User: What surface of the Bro-N domain-containing protein does this nanobody cover?

Target: MVEESKKGLIVFQDKAIRRTWFNDEWWFSVVDIVGALTESDRARKYWSDLKNRLTDEGFELSAKIGQLKLVSADGKSYLTDCVNTKNAFKVIQSILIFV

Starting nanobody: AVQLQASGGGFVQPGGSLRLSCAASGFTSSNYVMGWFRQAPGKEREFVSAIGSGGGPTYYADSVKGRFTISRDNSKNTVYLQMNSLRAEDTATYYCAADYAVDTPLGDFEYWGQGTQVTVSS

Computed backbone of the complex, before any changes:
Amino acid sequence: MVEESKKGLIVFQDKAIRRTWFNDEWWFSVVDIVGALTESDRARKYWSDLKNRLTDEGFELSAKIGQLKLVSADGKSYLTDCVNTKNAFKVIQSILIFV
Amino acid sequence: AVQLQASGGGFVQPGGSLRLSCAASGFTSSNYVMGWFRQAPGKEREFVSAIGSGGGPTYYADSVKGRFTISRDNSKNTVYLQMNSLRAEDTATYYCAADYAVDTPLGDFEYWGQGTQVTVSS
């Protein structure tokens, strides 16, 4: 539930996290979440590696990720791995555990 | 080598239907977003439709919503585009494309097929 959001995750507005309304709820860009949490310019690489590891370990995260269309700061439309709020907490937990 | 082989194009009258197929080889398509793009003579290539790695969600350009349906069969490494109620403006070369889609601009997909021609004319 909401308890996992209290494990030291800081979502700060000066780190932009793209979102879109889909299927009656908000969905958030995973690569932007990773970038905000790790403050790394390699957020795509980090997420790709984590995604592969979670898939290999049989975690059903792939059923929880949607590739949604988002507009980025450059004005272009992107297809981007996204999660809803509930699964965003699970991704955040996985980042904090996955070194 | 990664290859995308599009097929199923042809000549059809307005109001008709066609089903395009795109067979993928050299990678496991179930890990990739698959999409269709098209380019008419004298025009820029435009997005038509895309389908996520898990078989959803699906996306459509406004010009084809309600008429085209994208689907995939991961056991066959194949994506399909069912095109109904075809119009003259749908005439184009249709390209299949694939991308891992961590965060990828439309039109910048990693892999592209050579395309299949669709011609809608009375």

Reply: It covers a group of strands and the helices beside them. The binder's CDR3 loop runs along target residues S77 to T80 and reaches R18 and the helical residues R44, W47, S48 and N52. CDR1 and CDR2 meet the target around Q67. Numbering is sequential along each chain and follows no antibody scheme. All structures and outcomes here are computed predictions, not measurements.

User: Taking the start as the working design, is binding better after V102K, or not?

Reply: It is predicted to be far worse, so valine stays. The binder's V102, in CDR3, rests against the target's R44, W47 and S48, and with lysine no reliable bound arrangement emerges. A long, positive side chain probably fits poorly where a compact, nonpolar one nestles beside a tryptophan and an arginine.

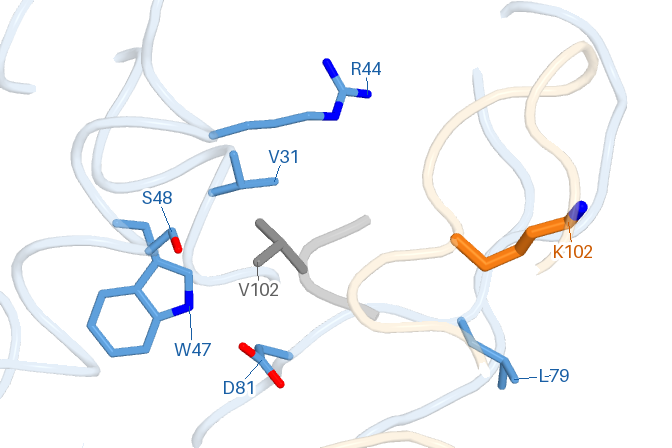
V102K is overlaid on the earlier pose, with the old side chain gray, the new one orange, and target residues including R44, W47 and S48 blue. Only one of the repeated predictions is pictured each time, with dashes for its possible hydrogen bonds; the text goes by what most predictions agree on, which may be fewer bonds.

User: Where does G54N land relative to the working design?

Reply: Above it in predicted binding, and the swap is carried forward. Glycine at this CDR2 position has no lasting contact with the target. Asparagine lies against the target's A63 and hydrogen bonds to the backbone of I65, while the binder's Y100 gains contact with target S48. The amide plausibly helps by reaching a backbone group that glycine leaves unused.

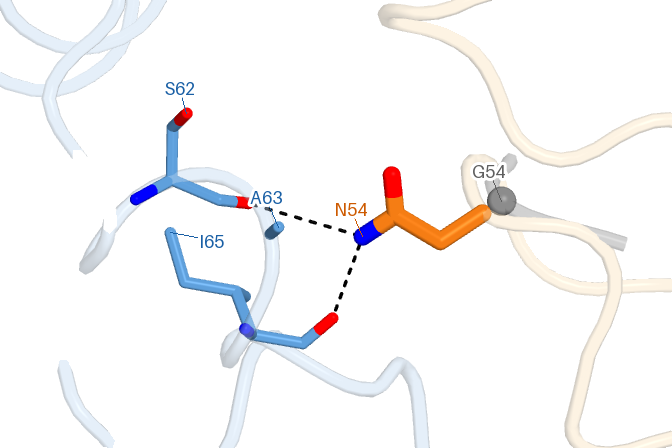
G54N is shown with target residues S62, A63 and I65.

User: Is the L106I variant a stronger binder or a weaker one?

Reply: A stronger one, as modelled, so I106 joins N54 in the working design. Both residues at this CDR3 position form a backbone hydrogen bond with the target's S77 and touch S77 and L79. Isoleucine also meets target K69. Branching closer to the backbone seems to fit the same nonpolar bulk more snugly against these strands.

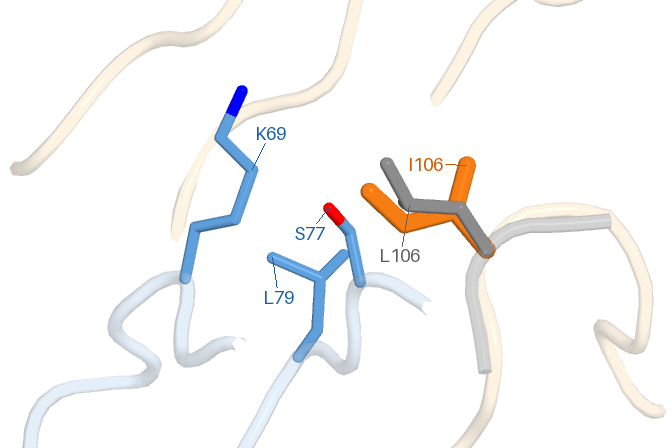
L106I is shown with target residues K69, S77 and L79.

User: True or false: S53P costs the binder some binding.

Reply: True, the predicted loss is large, and serine stays. In CDR2, S53 hydrogen bonds to the target's Q67 through both its backbone and its side chain. The proline variant cannot be placed on the target with confidence. Proline has neither a hydroxyl nor a backbone NH, and its ring restricts the loop, any of which could undo that pairing.

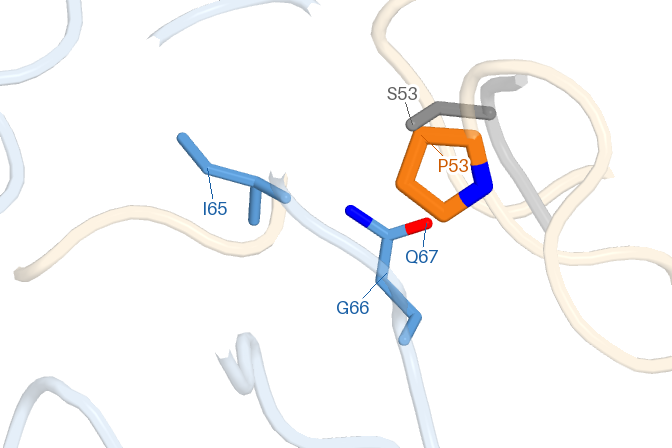
S53P is overlaid on the earlier pose beside target residues I65, G66 and Q67.

User: How does D103N stack up against the working design?

Reply: Behind it in predicted binding, so aspartate remains. The binder's D103, in CDR3, forms a salt bridge with the target's R18, hydrogen bonds to T80 and sits against V31, Y78 and T80. Asparagine keeps most of this and adds a backbone hydrogen bond to target R44, but the salt bridge becomes an ordinary hydrogen bond. With the shapes so alike, the missing charge is the likely cause.

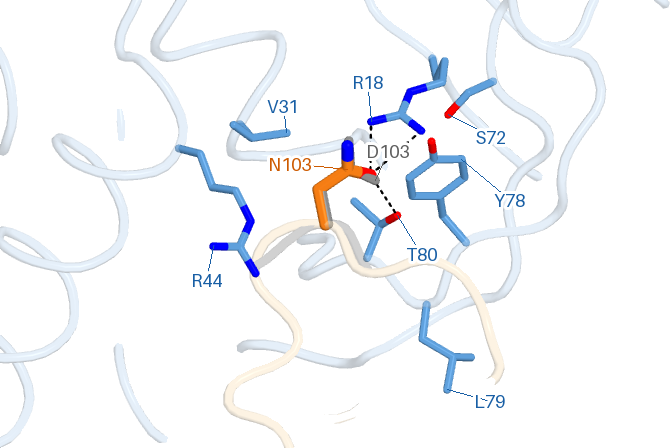
D103N is shown among target residues including R18, V31, R44 and T80.

User: Does Y100N strengthen or weaken the complex?

Reply: Neither, by the prediction, and the working design keeps tyrosine. This CDR3 residue leans on the target's K51, bonds to it through the backbone and hydrogen bonds to N52. Asparagine retains only the backbone bond, while the binder's A101 gains contact with target Q67. The tyrosine side chain's contacts appear dispensable in this variant.

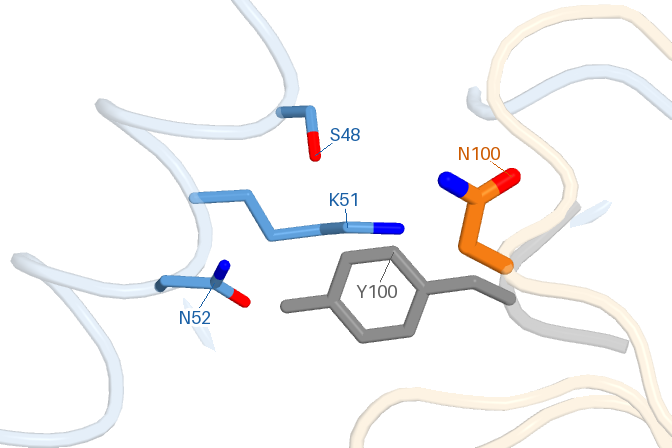
Y100N is shown with target residues S48, K51 and N52.

User: Is binding better after N31Q, or not?

Reply: Not better; it is predicted to be about the same, and N31 stays. This CDR1 asparagine touches the target's helical T55 and hydrogen bonds to it. Glutamine, one carbon longer, keeps the touch without the bond, which suggests that the bond contributes little.

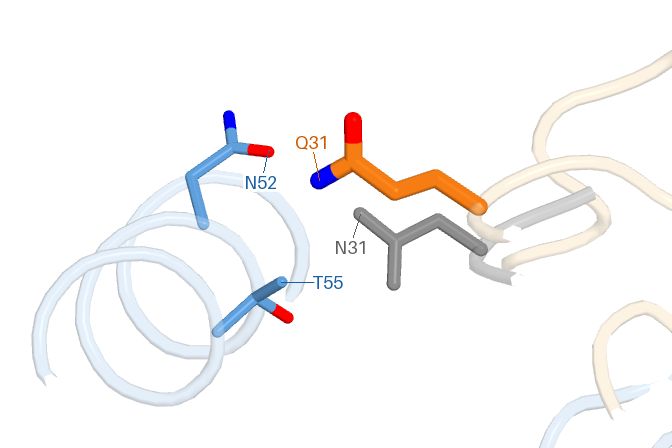
N31Q is shown with target residues N52 and T55.

User: Where does D103F land?

Reply: Far below the working design in the prediction, so it is dropped. Aspartate pairs with the target's R18 and T80, whereas the phenylalanine variant has no dependable placement. A bulky, uncharged ring can supply neither the salt bridge nor the side-chain hydrogen bond, and it may also crowd target V31 and Y78.

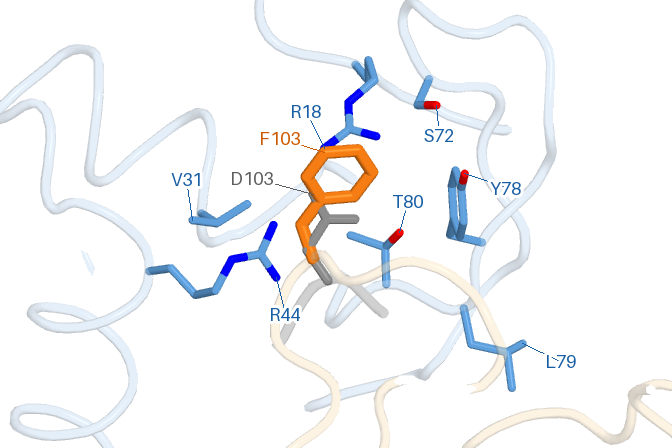
D103F is shown among target residues including R18, V31, Y78 and T80.

User: Which describes V102R, a stronger binder or a weaker one?

Reply: A far weaker one, as computed, and valine is kept. In the working design, V102 fits against the target's V31, R44 and W47, and its backbone pairs with that of D81. Arginine touches R44 and S48 and makes a backbone bond to R44, but loses V31, W47 and D81. As with lysine, length and positive charge seem ill suited to this spot.

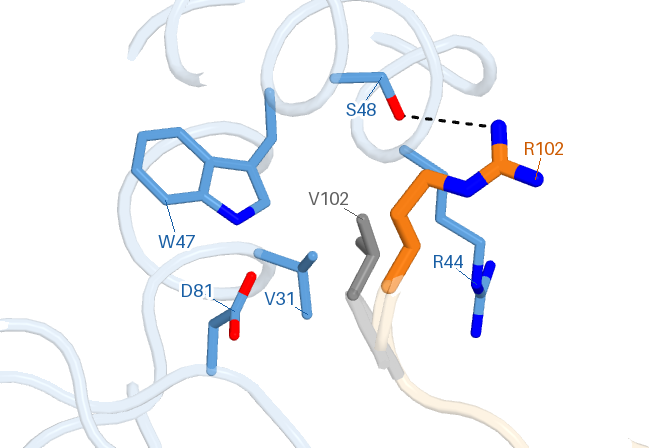
V102R is shown with target residues V31, R44, W47, S48 and D81.

User: True or false: Y100L gives up some binding.

Reply: False; predicted binding is retained, though the swap is not adopted. Leucine preserves the backbone bond to the target's K51 but loses tyrosine's side-chain contacts with K51 and N52. Next door, the binder's A101 picks up target Q67 and L79, which may compensate.

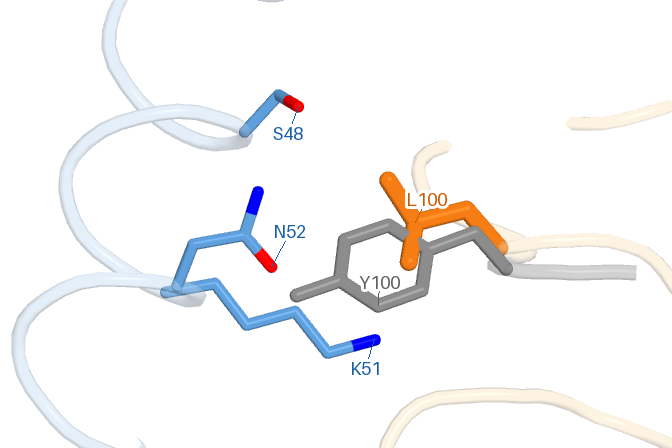
Y100L is shown with target residues S48, K51 and N52.

User: How does A101G compare with the working design?

Reply: It comes out ahead in predicted binding and is carried forward with N54 and I106. Alanine and glycine at this CDR3 position make the same backbone hydrogen bond with the target's D81. Elsewhere, binder N31 loses target T55 and binder V102 loses target V31, so the contacts do not explain the gain. Glycine may let the loop adopt a backbone shape that is harder to reach with a side chain.

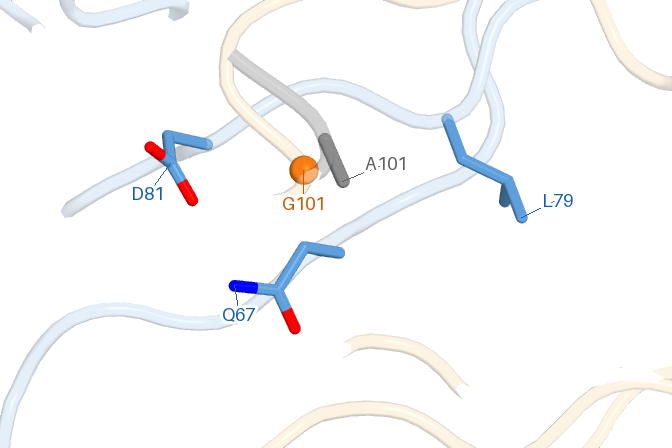
A101G is shown with target residues Q67, L79 and D81.

User: Does Y59P strengthen the complex or weaken it?

Reply: It weakens the modelled complex, so tyrosine stays. From CDR2, Y59 lies across the target's L68, K69 and L79 and hydrogen bonds to the backbones of Q67 and K69. Proline touches only Q67. Binder S53 also loses its bonds to Q67, and Y100 its backbone bond to target K51, although binder N31 gains bonds to target N52 and T55. Tyrosine's ring and hydroxyl probably help seat CDR2 on the strands.

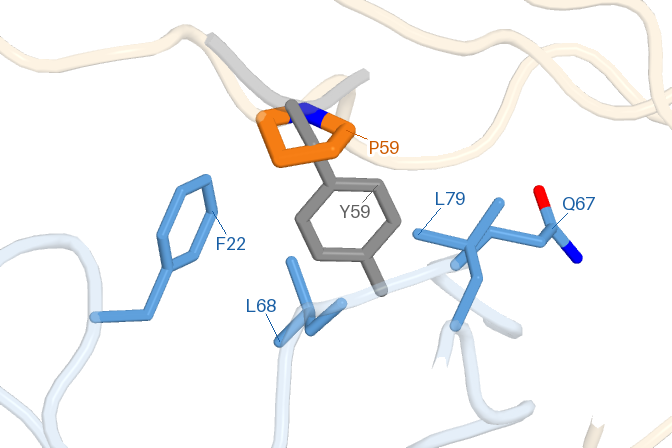
Y59P is shown with the old binder overlaid on the new pose, near target residues F22, Q67, L68 and L79.

User: Does binding improve with P105V, or not?

Reply: No, it is predicted to be far worse, and proline remains. The binder's P105 rests on the target's Y78, and the valine variant finds no convincing position on the target. Valine is also nonpolar, so what goes missing is probably the proline ring's fit against tyrosine, or the bend it holds in CDR3.

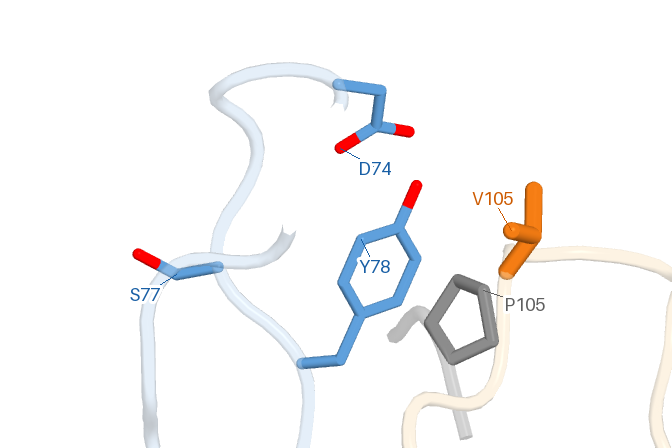
P105V is shown with target residues D74, S77 and Y78.

User: Where does G101T fall relative to the working design?

Reply: Far below it in predicted binding, so glycine stays. Threonine touches the target's Q67 and L79 and bonds through its backbone to K51, but loses glycine's backbone pairing with D81. Binder Y100 gives up its own bond to K51, while V102 regains target V31. The branched side chain seems to shift the loop at a cost that the added contacts do not repay.

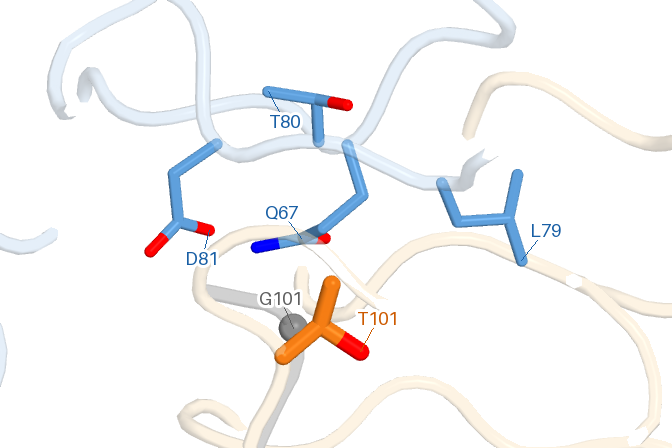
G101T is shown with target residues Q67, L79, T80 and D81.

User: Does G101R make a stronger binder or a weaker one?

Reply: A weaker one, by the prediction, and it is set aside. Arginine only grazes the target's K51 and D81, without glycine's backbone bond. Binder D103 loses its salt bridge to target R18 and its contact with V31, and binder Y100 no longer leans on N52. New hydrogen bonds from binder S53 and Y100, to target I65 and T55 respectively, apparently fail to offset the disturbance in CDR3.

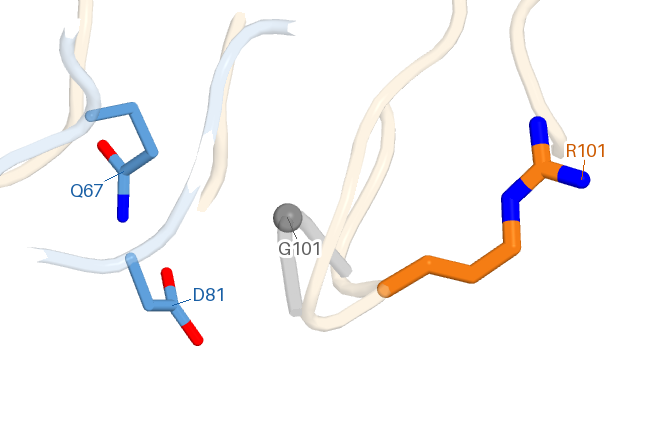
G101R is shown with target residues Q67 and D81.

User: True or false: T104L costs some binding.

Reply: True, a great deal in the prediction, so threonine is kept. The binder's T104 pairs backbone to backbone with the target's L79, and no trustworthy complex emerges with leucine. That bond alone does not explain a side-chain preference. Threonine may favor the extended shape CDR3 needs along this strand, or leucine may be too bulky.

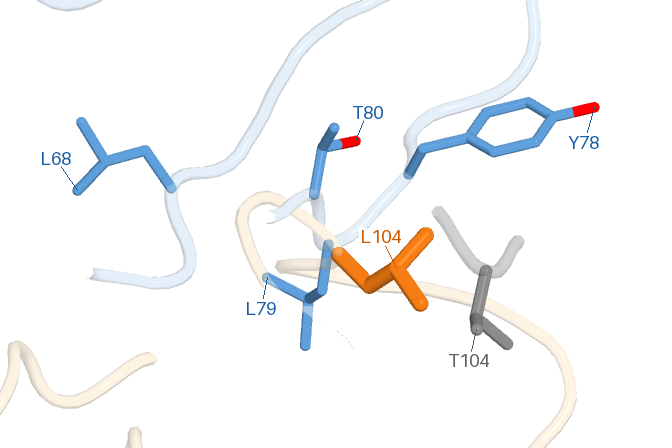
T104L is overlaid on the earlier pose beside target residues L68, Y78, L79 and T80.

User: How does Y100M stack up?

Reply: Far behind the working design in predicted binding, so tyrosine stays. Methionine keeps the backbone bond to the target's K51 and loses the side-chain contacts with K51 and N52. Binder N31 gains a hydrogen bond to target T55, and N54 one to the backbone of target A63. Asparagine and leucine shed similar contacts without penalty, so the contacts leave this result unexplained. Those steps have alanine at binder position 101, however, so the comparison is imperfect.

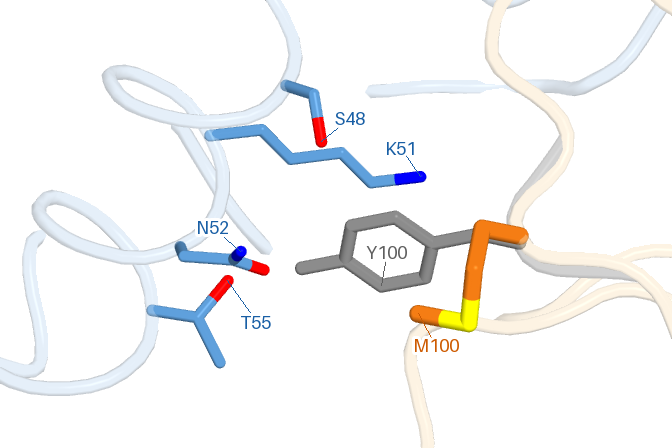
Y100M is shown with target residues S48, K51, N52 and T55.

User: Does G101S strengthen or weaken the complex?

Reply: It greatly weakens the predicted complex, and glycine remains. Serine hydrogen bonds to the backbone of the target's L79, but the pairing with D81 disappears. Binder Y100 loses its backbone bond to target K51 and its close fit against N52, while binder N31 regains target T55. Small serine fares worse than large arginine, so backbone geometry is a likelier explanation than size alone.

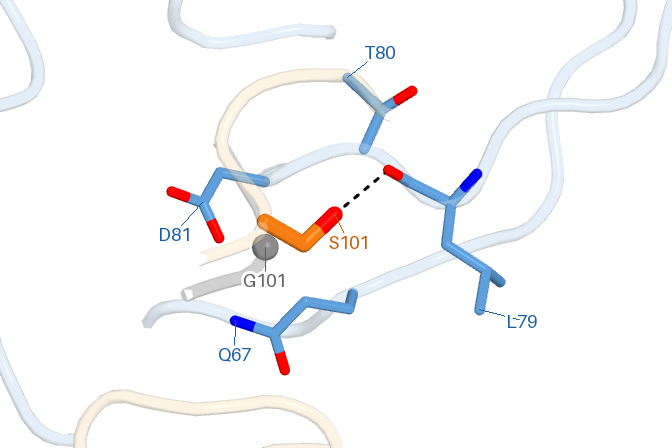
G101S is shown with target residues Q67, L79, T80 and D81.

User: Which design ranks highest overall?

Reply: The one carrying G54N, L106I and A101G, which is predicted to bind far better than the start. Its modelled interface is moderately confident, and N54 shows no steady target contact there, so that residue's role is uncertain.

Final nanobody: AVQLQASGGGFVQPGGSLRLSCAASGFTSSNYVMGWFRQAPGKEREFVSAIGSNGGPTYYADSVKGRFTISRDNSKNTVYLQMNSLRAEDTATYYCAADYGVDTPIGDFEYWGQGTQVTVSS

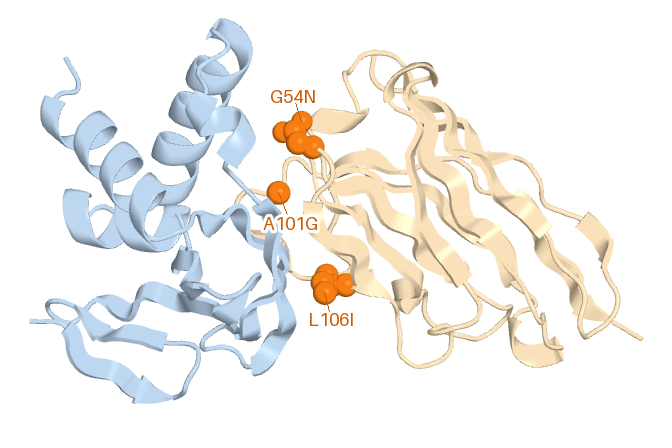
The whole final complex shows the target in pale blue and the binder in pale orange, with orange spheres marking G54N, A101G and L106I.

User: What does this target want from a binder?

Reply: The predictions favor a CDR3 whose backbone pairs with the target's S77, L79 and D81. Within that loop they favor glycine at 101, compact valine at 102 against target W47, and negatively charged aspartate at 103 facing target R18 and R44. Threonine at 104, proline at 105 against target Y78, and isoleucine at 106 reaching target K69 complete the stretch.

In CDR2, they favor serine at 53 to hydrogen bond with target Q67, tyrosine at 59 to cover the strands and, with a less certain role, asparagine at 54. Binder position 31 accepts either amide. Position 100 tolerates asparagine or leucine beside A101, but not methionine beside G101.

They weigh against long, positive side chains at 102, losing the charge at 103, proline at 53 or 59, leucine at 104, valine at 105, and every side chain tried at 101, even those that add contacts.